Client: The target is guanyl-specific ribonuclease Sa3, from bacteria.
Target sequence: MGTVRESRLPVEARRTLVLIDKGGPFPYAKDGVVFGNFEGHLPKHRRGYYHEYTVSTPGSHDRGARRMVTGQGGEIYYTDDHYNSFRAVLR
The binder is a nanobody, and this is the starting design: QVQLVESGGGLVQAGGSLRLSCGASGTIGDIEEMGWYRQASGKQRELVASIFSGGSTRYADSVKGRFTISRDNAKNTVYLQMNSLKPEDTAVYYCKAHVIFPRESNAYWGQGTQVTVSS

The two are predicted to dock like this:
């Protein structure tokens, strides 16, 4: 799995991280739901270990394809292709 | 929780057309994205096309202009119209859906349908 430093993330992703650190409030109704990781792109853990959050896409009328996924161990992953690939975020 | 059933695969001559269908059943949440991936023998699975609930689409460069994805939200069904088929389109085609339930999201896969394009 590739990596990306937090400072190199799009500004919208960094804003989402700020909201995650604060515990919200989140702009999308589905922010914070469990991410099941059924495809196994992330390390395997029990159900409920991962949660997902929207990274807004400028000009988009919907959630778009960009997401932040967090793990209970403090892990952070970023996808810009709607869960098809992830990069670990280095803070 | 969610079952995906593909249909419409088969054998076709180069230049021909096929239409794939994928229906979702079971405990249906909000299907945020549905799409098609393919895996040719000896190769990795690759995205072919997908469509979001809001209507946005994505296509692999190799199929742009030849394949069209569409969605019937009332039937929870996605279609892939494949025109101008080439031998290199030969693969097992898998349906994928990303589903959002009230407290959880997951990806689900169909079992695949074979498409064979003869020269």
């Amino acid at each position: 799995m590739g990596t990306v430093r937090e400072s190199r993330l799009p500004v919208e992703a960094r804003r989402t991280l700020v909201l995650i650190d604060k515990g919200g409030p989140f702009p999308y109704a589905k922010d914070g739901v469990v991410f099941g990781n059924f495809e196994g792109h992330l390390p395997k853990h029990r159900r409920g270990y991962y949660h997902e959050y929207t990274v807004s896409t400028p000009g988009s009328h919907d959630r778009g394809a960009r997401r932040m996924v967090t793990g209970q161990g403090g892990e952070i992953y970023y996808t810009d292709d709607h869960y098809n690939s992830f990069r670990a975020v280095l803070r | 929780q969610v079952q995906l059933v593909e249909s419409g695969g088969g054998l076709v001559q180069a230049g021909g057309s096929l239409r794939l269908s994928c229906g979702a059943s079971g405990t249906i949440g909000d299907i945020e994205e549905m799409g098609w991936y393919r895996q040719a023998s000896g190769k990795q699975r690759e995205l072919v096309a997908s469509i979001f609930s809001g209507g946005s689409t994505r296509y692999a460069d190799s199929v742009k202009g030849r394949f069209t994805i569409s969605r019937d939200n009332a039937k929870n069904t996605v279609y892939l119209q494949m025109n101008s088929l080439k031998p290199e389109d030969t693969a097992v085609y898998y349906c994928k859906a990303h589903v959002i339930f009230p407290r959880e999201s997951n990806a689900y896969w169909g079992q695949g349908t074979q498409v064979t394009v003869s020269s």
Both chains are numbered sequentially as shown. Structures and outcomes alike are computed, not measured: whether a design counts as binding is judged from interface scores on predicted structures.

Client: Trial 1 puts valine in place of Ile100 and asparagine in place of Ser105, both in CDR3. Ile100 rests against the target's Lys30. Ser105 pairs backbone to backbone with the target's Val34 and Gly36, and its side chain hydrogen-bonds to Glu52. How does the pair fare?

Consultant: It is computed to be strongly unfavorable, so the starting design remains the parent. The predicted complex is too uncertain for new contacts to be read. Valine is smaller than isoleucine and may cover Lys30 less well, but the two edits can't be separated.

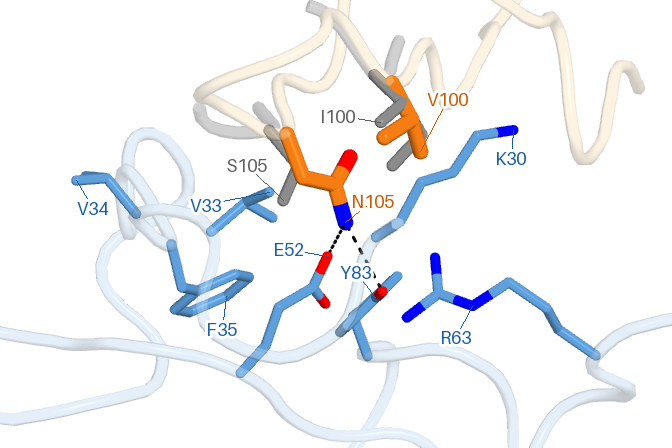
Valine in place of Ile100 and asparagine in place of Ser105, with the target's Lys30, Val33, Val34, Phe35, Glu52, Arg63 and Tyr83; old side chains are gray, new ones orange and target residues blue. Only one of the repeated predictions is pictured each time, with dashes for its possible hydrogen bonds; the description keeps to bonds found in a majority of the models.

Client: Trial 2 has asparagine in place of Ser105 again, now with tyrosine in place of His98. That CDR3 histidine sits against the target's His82 and Tyr83.

Consultant: This pair, too, is computed to be strongly unfavorable, and the parent is unchanged. No dependable placement emerges. Tyrosine is larger than histidine and may crowd that spot, though Asn105 is common to both trials so far and could be the cause.

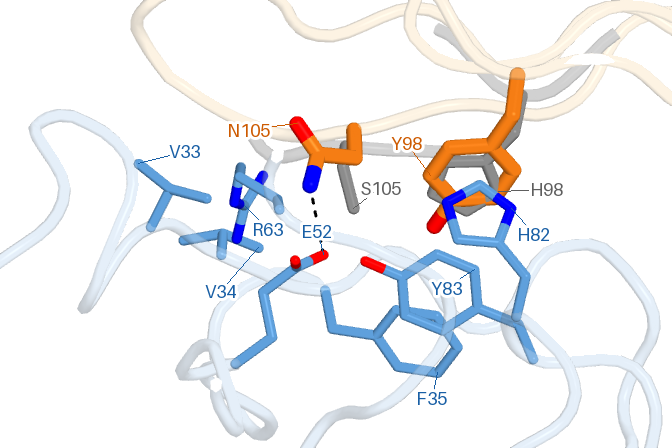
Tyrosine in place of His98 and asparagine in place of Ser105, with the target's Val33, Val34, Phe35, Glu52, Arg63, His82 and Tyr83.

Client: Trial 3 places threonine for Phe52 in CDR2 and histidine for Lys96 in CDR3. Phe52 lies against the target's Ala65 and His82; Lys96 forms a salt bridge with Glu39 and a hydrogen bond with Asn84.

Consultant: Strongly unfavorable is the computed result, and the parent stays. The prediction gives no trustworthy contacts. Threonine lacks the aromatic surface of phenylalanine, and histidine is a weaker positive partner for Glu39, so either loss could contribute.

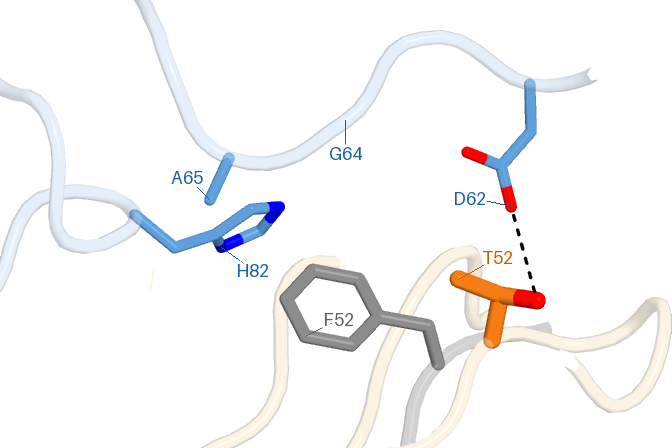
Threonine in place of Phe52, with the target's Asp62, Gly64, Ala65 and His82.

Client: In trial 4, proline replaces Ile100 and tyrosine replaces Phe101, its CDR3 neighbor. Ile100 covers the target's Lys30, which Phe101 only grazes.

Consultant: The double edit is computed to be strongly unfavorable; nothing carries forward. The modelled interface is not settled enough to describe. Proline has less nonpolar surface than isoleucine to lay over Lys30, which may matter, but Tyr101 came with it.

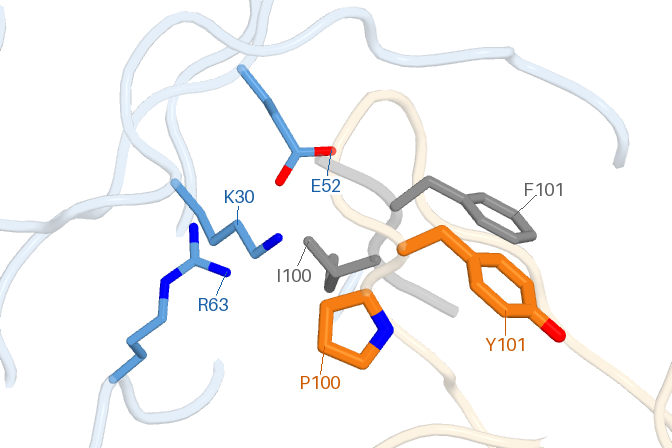
Proline in place of Ile100 and tyrosine in place of Phe101, with the target's Lys30, Glu52 and Arg63.

Client: Trial 5 is a single edit: glycine in place of Ser105, the residue bonded to the target's Val34, Gly36 and Glu52.

Consultant: Alone, it is computed to be strongly unfavorable, and the parent holds. Its contacts can't be read with confidence. Glycine has no side chain to offer the target, so the bond to Glu52 cannot be replaced by anything.

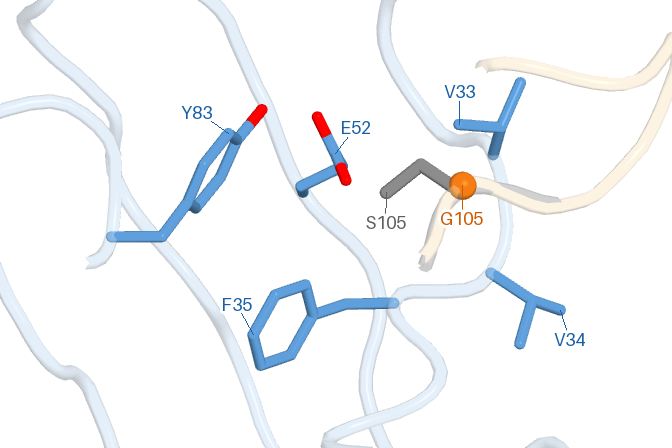
Glycine in place of Ser105, with the target's Val33, Val34, Phe35, Glu52 and Tyr83.

Client: Trial 6 sets tryptophan in place of Arg58 in CDR2 and serine in place of Arg103 in CDR3. Arg58 skims the target's Asp81, His82 and Asn84, while Arg103 pairs with Val34 through its backbone.

Consultant: Again the pair is computed to be strongly unfavorable, and the parent is kept. The new arrangement is unresolved. Both edits remove a positive charge, one of them near Asp81, which may hurt; neither is isolated.

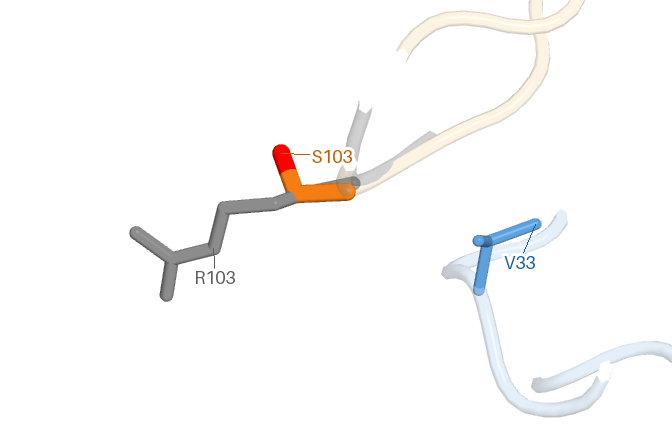
Serine in place of Arg103, with the target's Val33.

Client: Trial 7 tries arginine in place of Asn106 in CDR3. The asparagine's side chain hydrogen-bonds to the backbone of the target's Gly36 and also touches Phe38.

Consultant: The edit is computed to be unfavorable, though less severely than those before it, and the parent stands. Arg106 still meets Phe38 but loses the bond to Gly36, and the binder's Tyr108 lets go of Phe38. The new side chain also sits near the target's Arg47, where two positive charges likely repel.

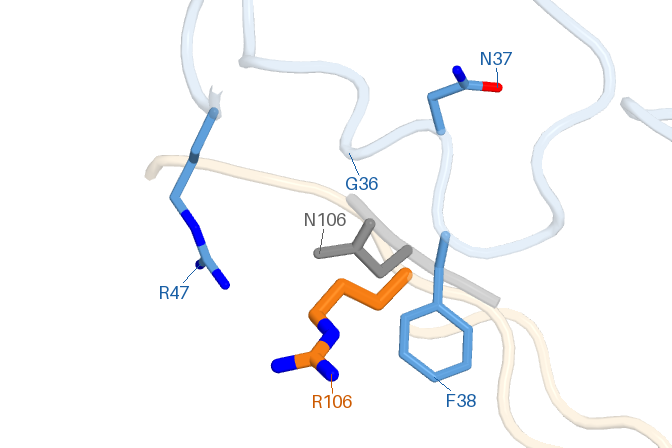
Arginine in place of Asn106, with the target's Gly36, Asn37, Phe38 and Arg47.

Client: Trial 8 combines leucine in place of Phe52 with tyrosine in place of Asn106. Phe52 covers the target's Ala65 and His82; Asn106 holds Gly36 and Phe38.

Consultant: Together they are computed to be unfavorable, so neither is adopted. Leu52 reaches Asp62, Gly64 and His82, and Tyr106 touches Phe38 and hydrogen-bonds to Arg47. Against that, the bond from position 106 to Gly36 goes, as do Lys96's bond to Asn84 and Ser105's backbone pairing with Gly36. Those lost polar contacts probably outweigh the gains.

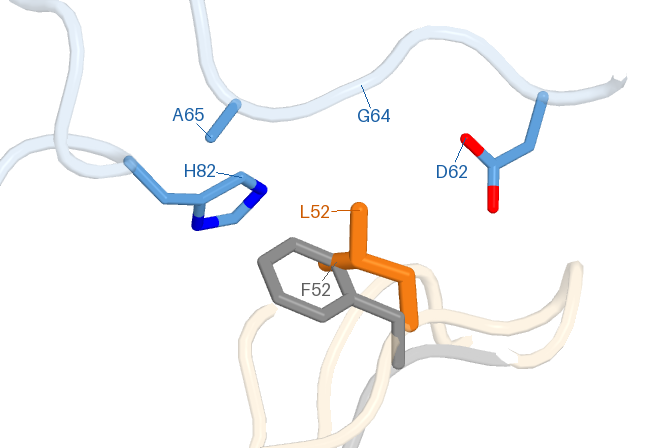
Leucine in place of Phe52, with the target's Asp62, Gly64, Ala65 and His82.

Client: Trial 9 reverses a charge, with glutamate in place of Lys96, the partner of the target's Glu39 and Asn84.

Consultant: That reversal is computed to be strongly unfavorable, and the parent is retained. No reliable contacts can be listed. The likely reason is charge: a salt bridge with Glu39 is no longer possible, and two negative groups would repel.

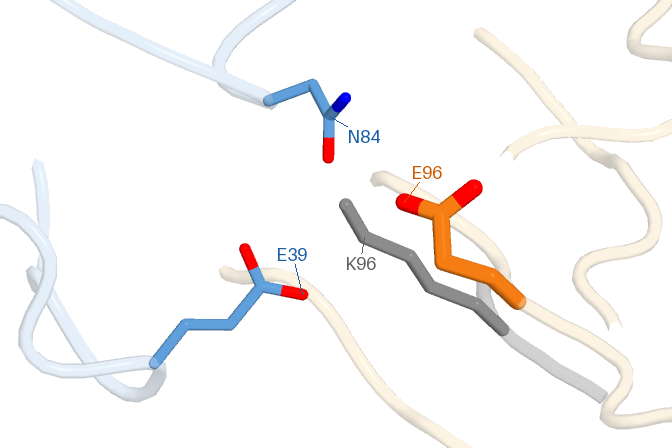
Glutamate in place of Lys96, with the target's Glu39 and Asn84.

Client: Trial 10 brings asparagine in place of Arg58 and methionine in place of Ala107. Arg58 skims the target's Asp81, His82 and Asn84; Ala107, in CDR3, lies against Glu39.

Consultant: Computed to be strongly unfavorable, the pair is dropped. The model leaves the interface undefined. Asparagine lacks arginine's charge and methionine is much bulkier than alanine, so either might contribute.

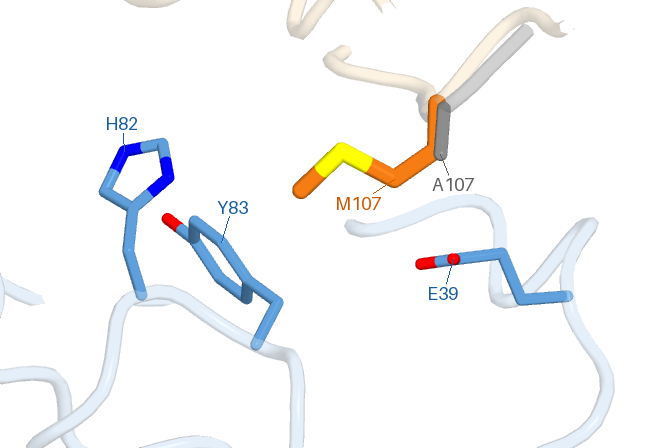
Methionine in place of Ala107, with the target's Glu39, His82 and Tyr83.

Client: In trial 11, arginine replaces Pro102 and lysine replaces Arg103. Pro102 just grazes the target's Lys30 and Val33; Arg103 makes its backbone pairing with Val34.

Consultant: The pair is computed to be favorable and becomes the new parent. Lys103 keeps the pairing, and Arg102 has no steady contact with the target. Elsewhere, the binder's Asp30 now meets Lys30, while Glu32 gives up His82 and lies near the target's Glu52. These contacts don't account for the gain, and the edits aren't separated.

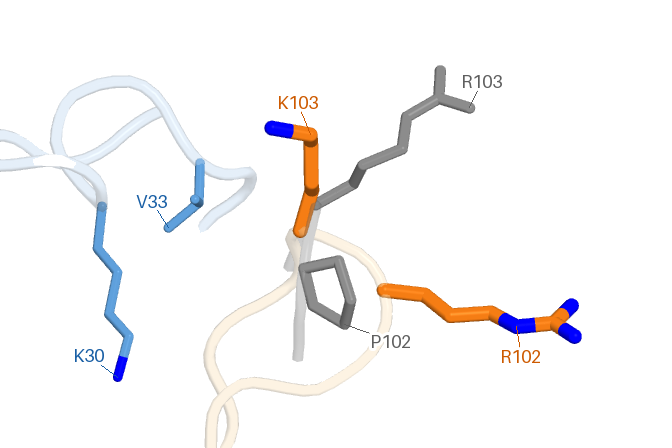
Arginine in place of Pro102 and lysine in place of Arg103, with the target's Lys30 and Val33.

Client: Trial 12 starts from that parent, with aspartate in place of Glu33 in CDR1 and arginine in place of Ser105. Glu33 bonds to and rests against the target's His82; Ser105 holds Val34, Gly36 and Glu52.

Consultant: It is computed to be unfavorable, and the parent remains. Asp33 keeps both contacts with His82. Arg105 keeps the backbone pairings, adds a salt bridge with Glu52 and a hydrogen bond to Tyr83, but lies near Arg63 and Arg67. Asp30 and Phe52 each lose a contact. The contacts give no clear reason for the drop.

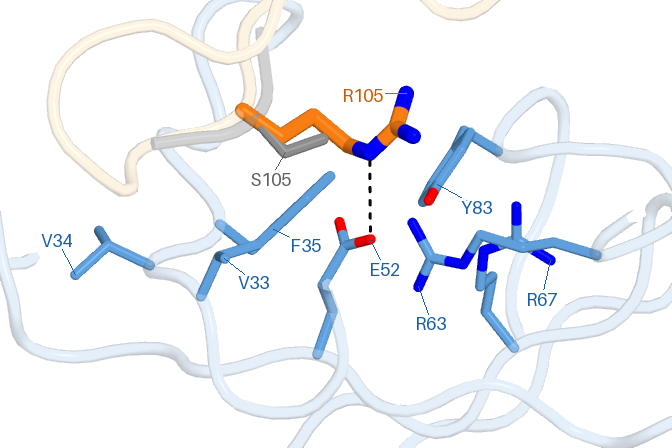
Arginine in place of Ser105, with the target's Val33, Val34, Phe35, Glu52, Arg63, Arg67 and Tyr83.

Client: Trial 13 changes only Ala107, to proline. The alanine lies against the target's Glu39.

Consultant: This one is computed to be favorable, and the parent now carries Pro107. Proline still touches Glu39, yet Tyr108 loses Phe38 and Trp109 loses its packing on Glu39. The contact list therefore doesn't explain the improvement.

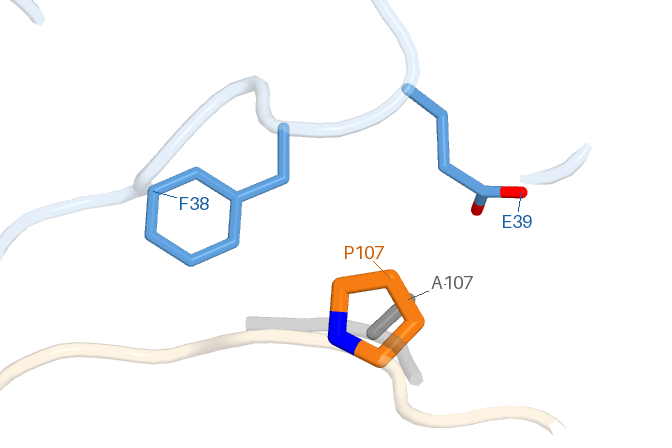
Proline in place of Ala107, with the target's Phe38 and Glu39.

Client: Trial 14 puts lysine in place of Ser56 in CDR2 and glycine in place of His98. Ser56 bonds to the target's Asp62 through both backbone and side chain; His98 sits against His82 and Tyr83.

Consultant: The result is computed to be strongly unfavorable, leaving the parent as it was. The predicted placement is unreliable. Glycine removes the whole imidazole ring facing His82 and Tyr83, a probable loss, though Lys56 can't be excluded.

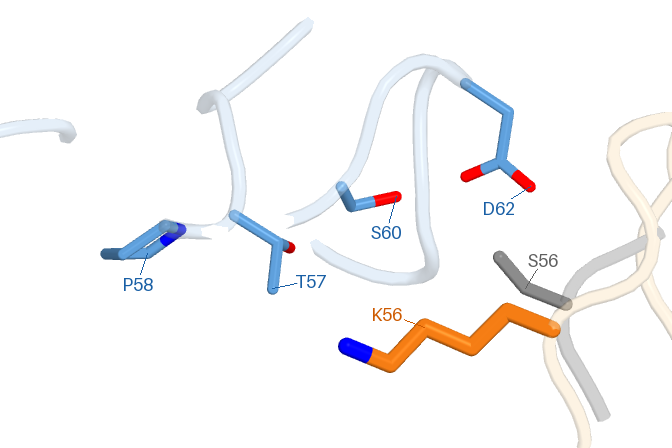
Lysine in place of Ser56, with the target's Thr57, Pro58, Ser60 and Asp62.

Client: Trial 15 swaps arginine in place of Glu104. In CDR3, that glutamate forms a salt bridge with the target's Arg47 and touches Val34 and Gly36.

Consultant: The swap is computed to be unfavorable, and the parent is kept. Arg104 still lies against Arg47 but loses Val34 and Gly36. An attraction between opposite charges has probably become a repulsion.

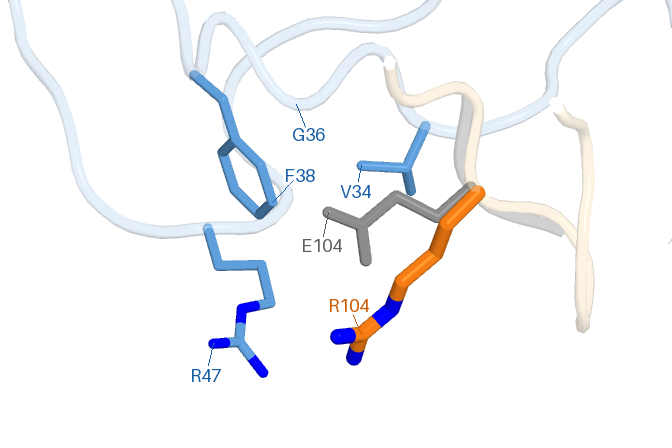
Arginine in place of Glu104, with the target's Val34, Gly36, Phe38 and Arg47.

Client: Trial 16 is a small edit, threonine in place of Ser56, which bonds twice to the target's Asp62.

Consultant: It is computed to be neutral, neither favorable nor unfavorable, so the parent stays. Thr56 keeps its side-chain bond to Asp62 but loses the backbone one. Both residues carry a hydroxyl, which likely explains the tolerance.

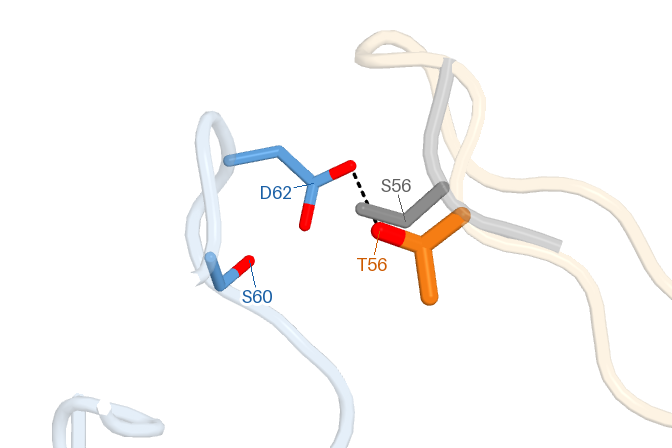
Threonine in place of Ser56, with the target's Ser60 and Asp62.

Client: Trial 17 introduces asparagine in place of Gly54 and glutamine in place of Arg58, both in CDR2. Gly54 grazes the target's Asp62; Arg58 grazes Ala65, Asp81 and His82.

Consultant: The pair is computed to be strongly unfavorable and is not adopted. Asn54 actually gains a hydrogen bond to Asp62, while Gln58 reaches only Ala65. Lys96 also loses its bond to Asn84. Losing arginine's charge near Asp81 may contribute, but the contacts don't explain so large a fall.

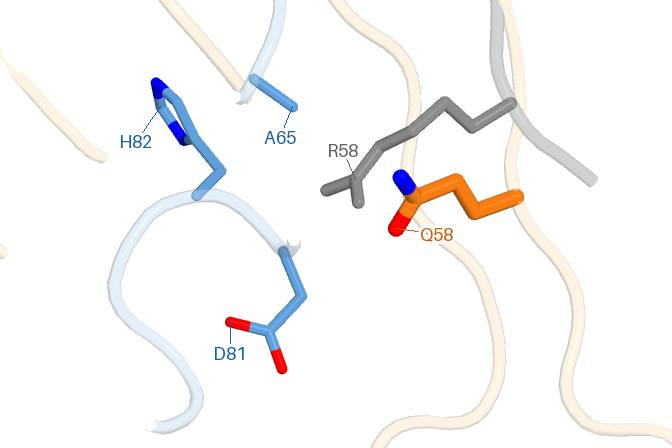
Glutamine in place of Arg58, with the target's Ala65, Asp81 and His82.

Client: Trial 18 returns arginine to position 103, in place of Lys103, and puts arginine in place of Ser105. Lys103 pairs with Val34 through its backbone; Ser105 holds Val34, Gly36 and Glu52.

Consultant: Together they are computed to be favorable and form the new parent. Arg103's side chain bonds to the backbones of the target's Ala29 and Asp31 and touches Val33. Arg105 again reaches Glu52 and Tyr83, despite nearby Arg63 and Arg67. The added polar contacts plausibly help, but which arginine matters more is unknown.

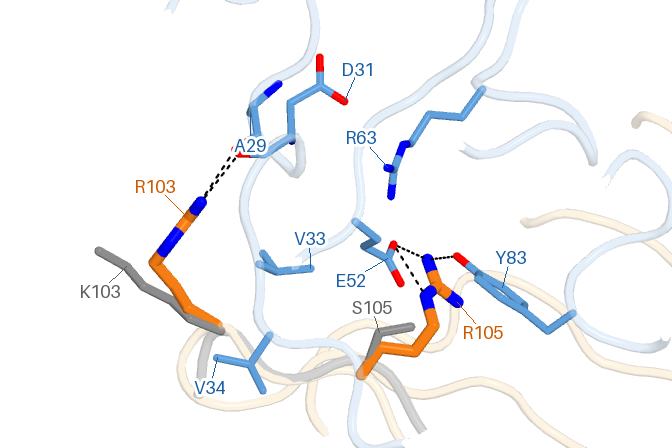
Arginine in place of Lys103 and arginine in place of Ser105, with the target's Ala29, Asp31, Val33, Val34, Glu52, Arg63 and Tyr83.

Client: Trial 19 makes Asp30 in CDR1 a glutamate and puts leucine in place of Arg105. Asp30 has a salt bridge with the target's Lys30; Arg105 has one with Glu52, plus Tyr83 and the backbone pairings.

Consultant: The pair is computed to be neutral, so the parent holds. Glu30 keeps the salt bridge. Leu105 keeps the backbone pairings and rests on Phe35 and Tyr83. Nonpolar contact there may offset the lost charge pairing.

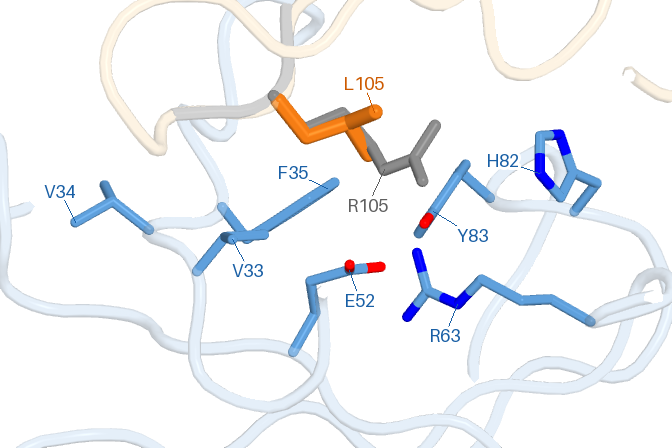
Leucine in place of Arg105, with the target's Val33, Val34, Phe35, Glu52, Arg63, His82 and Tyr83.

Client: Which design stands as the overall best?

Consultant: The parent from trial 18, computed to be strongly favorable relative to the start. It differs there by Arg102, Arg105 and Pro107, since Arg103 is back to the original residue.
Final design: QVQLVESGGGLVQAGGSLRLSCGASGTIGDIEEMGWYRQASGKQRELVASIFSGGSTRYADSVKGRFTISRDNAKNTVYLQMNSLKPEDTAVYYCKAHVIFRRERNPYWGQGTQVTVSS

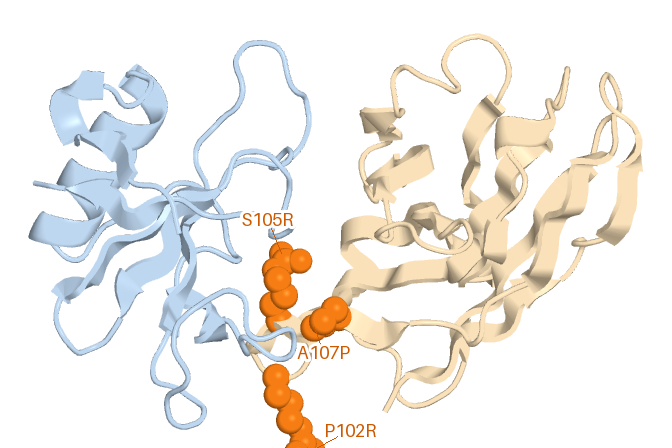
The whole final complex, with the target pale blue, the binder pale orange and the side chains that differ from the start shown as orange spheres.

Client: What does this target want from a binder?

Consultant: The predictions favor a CDR3 that pairs its backbone with Val34 and Gly36 and matches the charges around them. Position 96 should be positive for Glu39, and 104 negative for Arg47; the single reversals at both are unfavorable. Position 106 favors asparagine, which bonds to Gly36's backbone. Position 105 needs a side chain: glycine alone fails in the predictions, serine and arginine both occur in parents, and leucine looks tolerable. Proline suits 107, for reasons the contacts don't show.

In CDR2, a small hydroxyl residue at 56 suits Asp62. Keeping Phe52, Arg58, His98 and Ile100 is the cautious choice, because every edit there sits in an unfavorable pair, though none is tested alone. An acidic residue at 30 fits Lys30. The benefit of Arg102 and Arg103 remains tied to the edits made alongside them. Above all, avoid setting like charges against Glu39 or Arg47.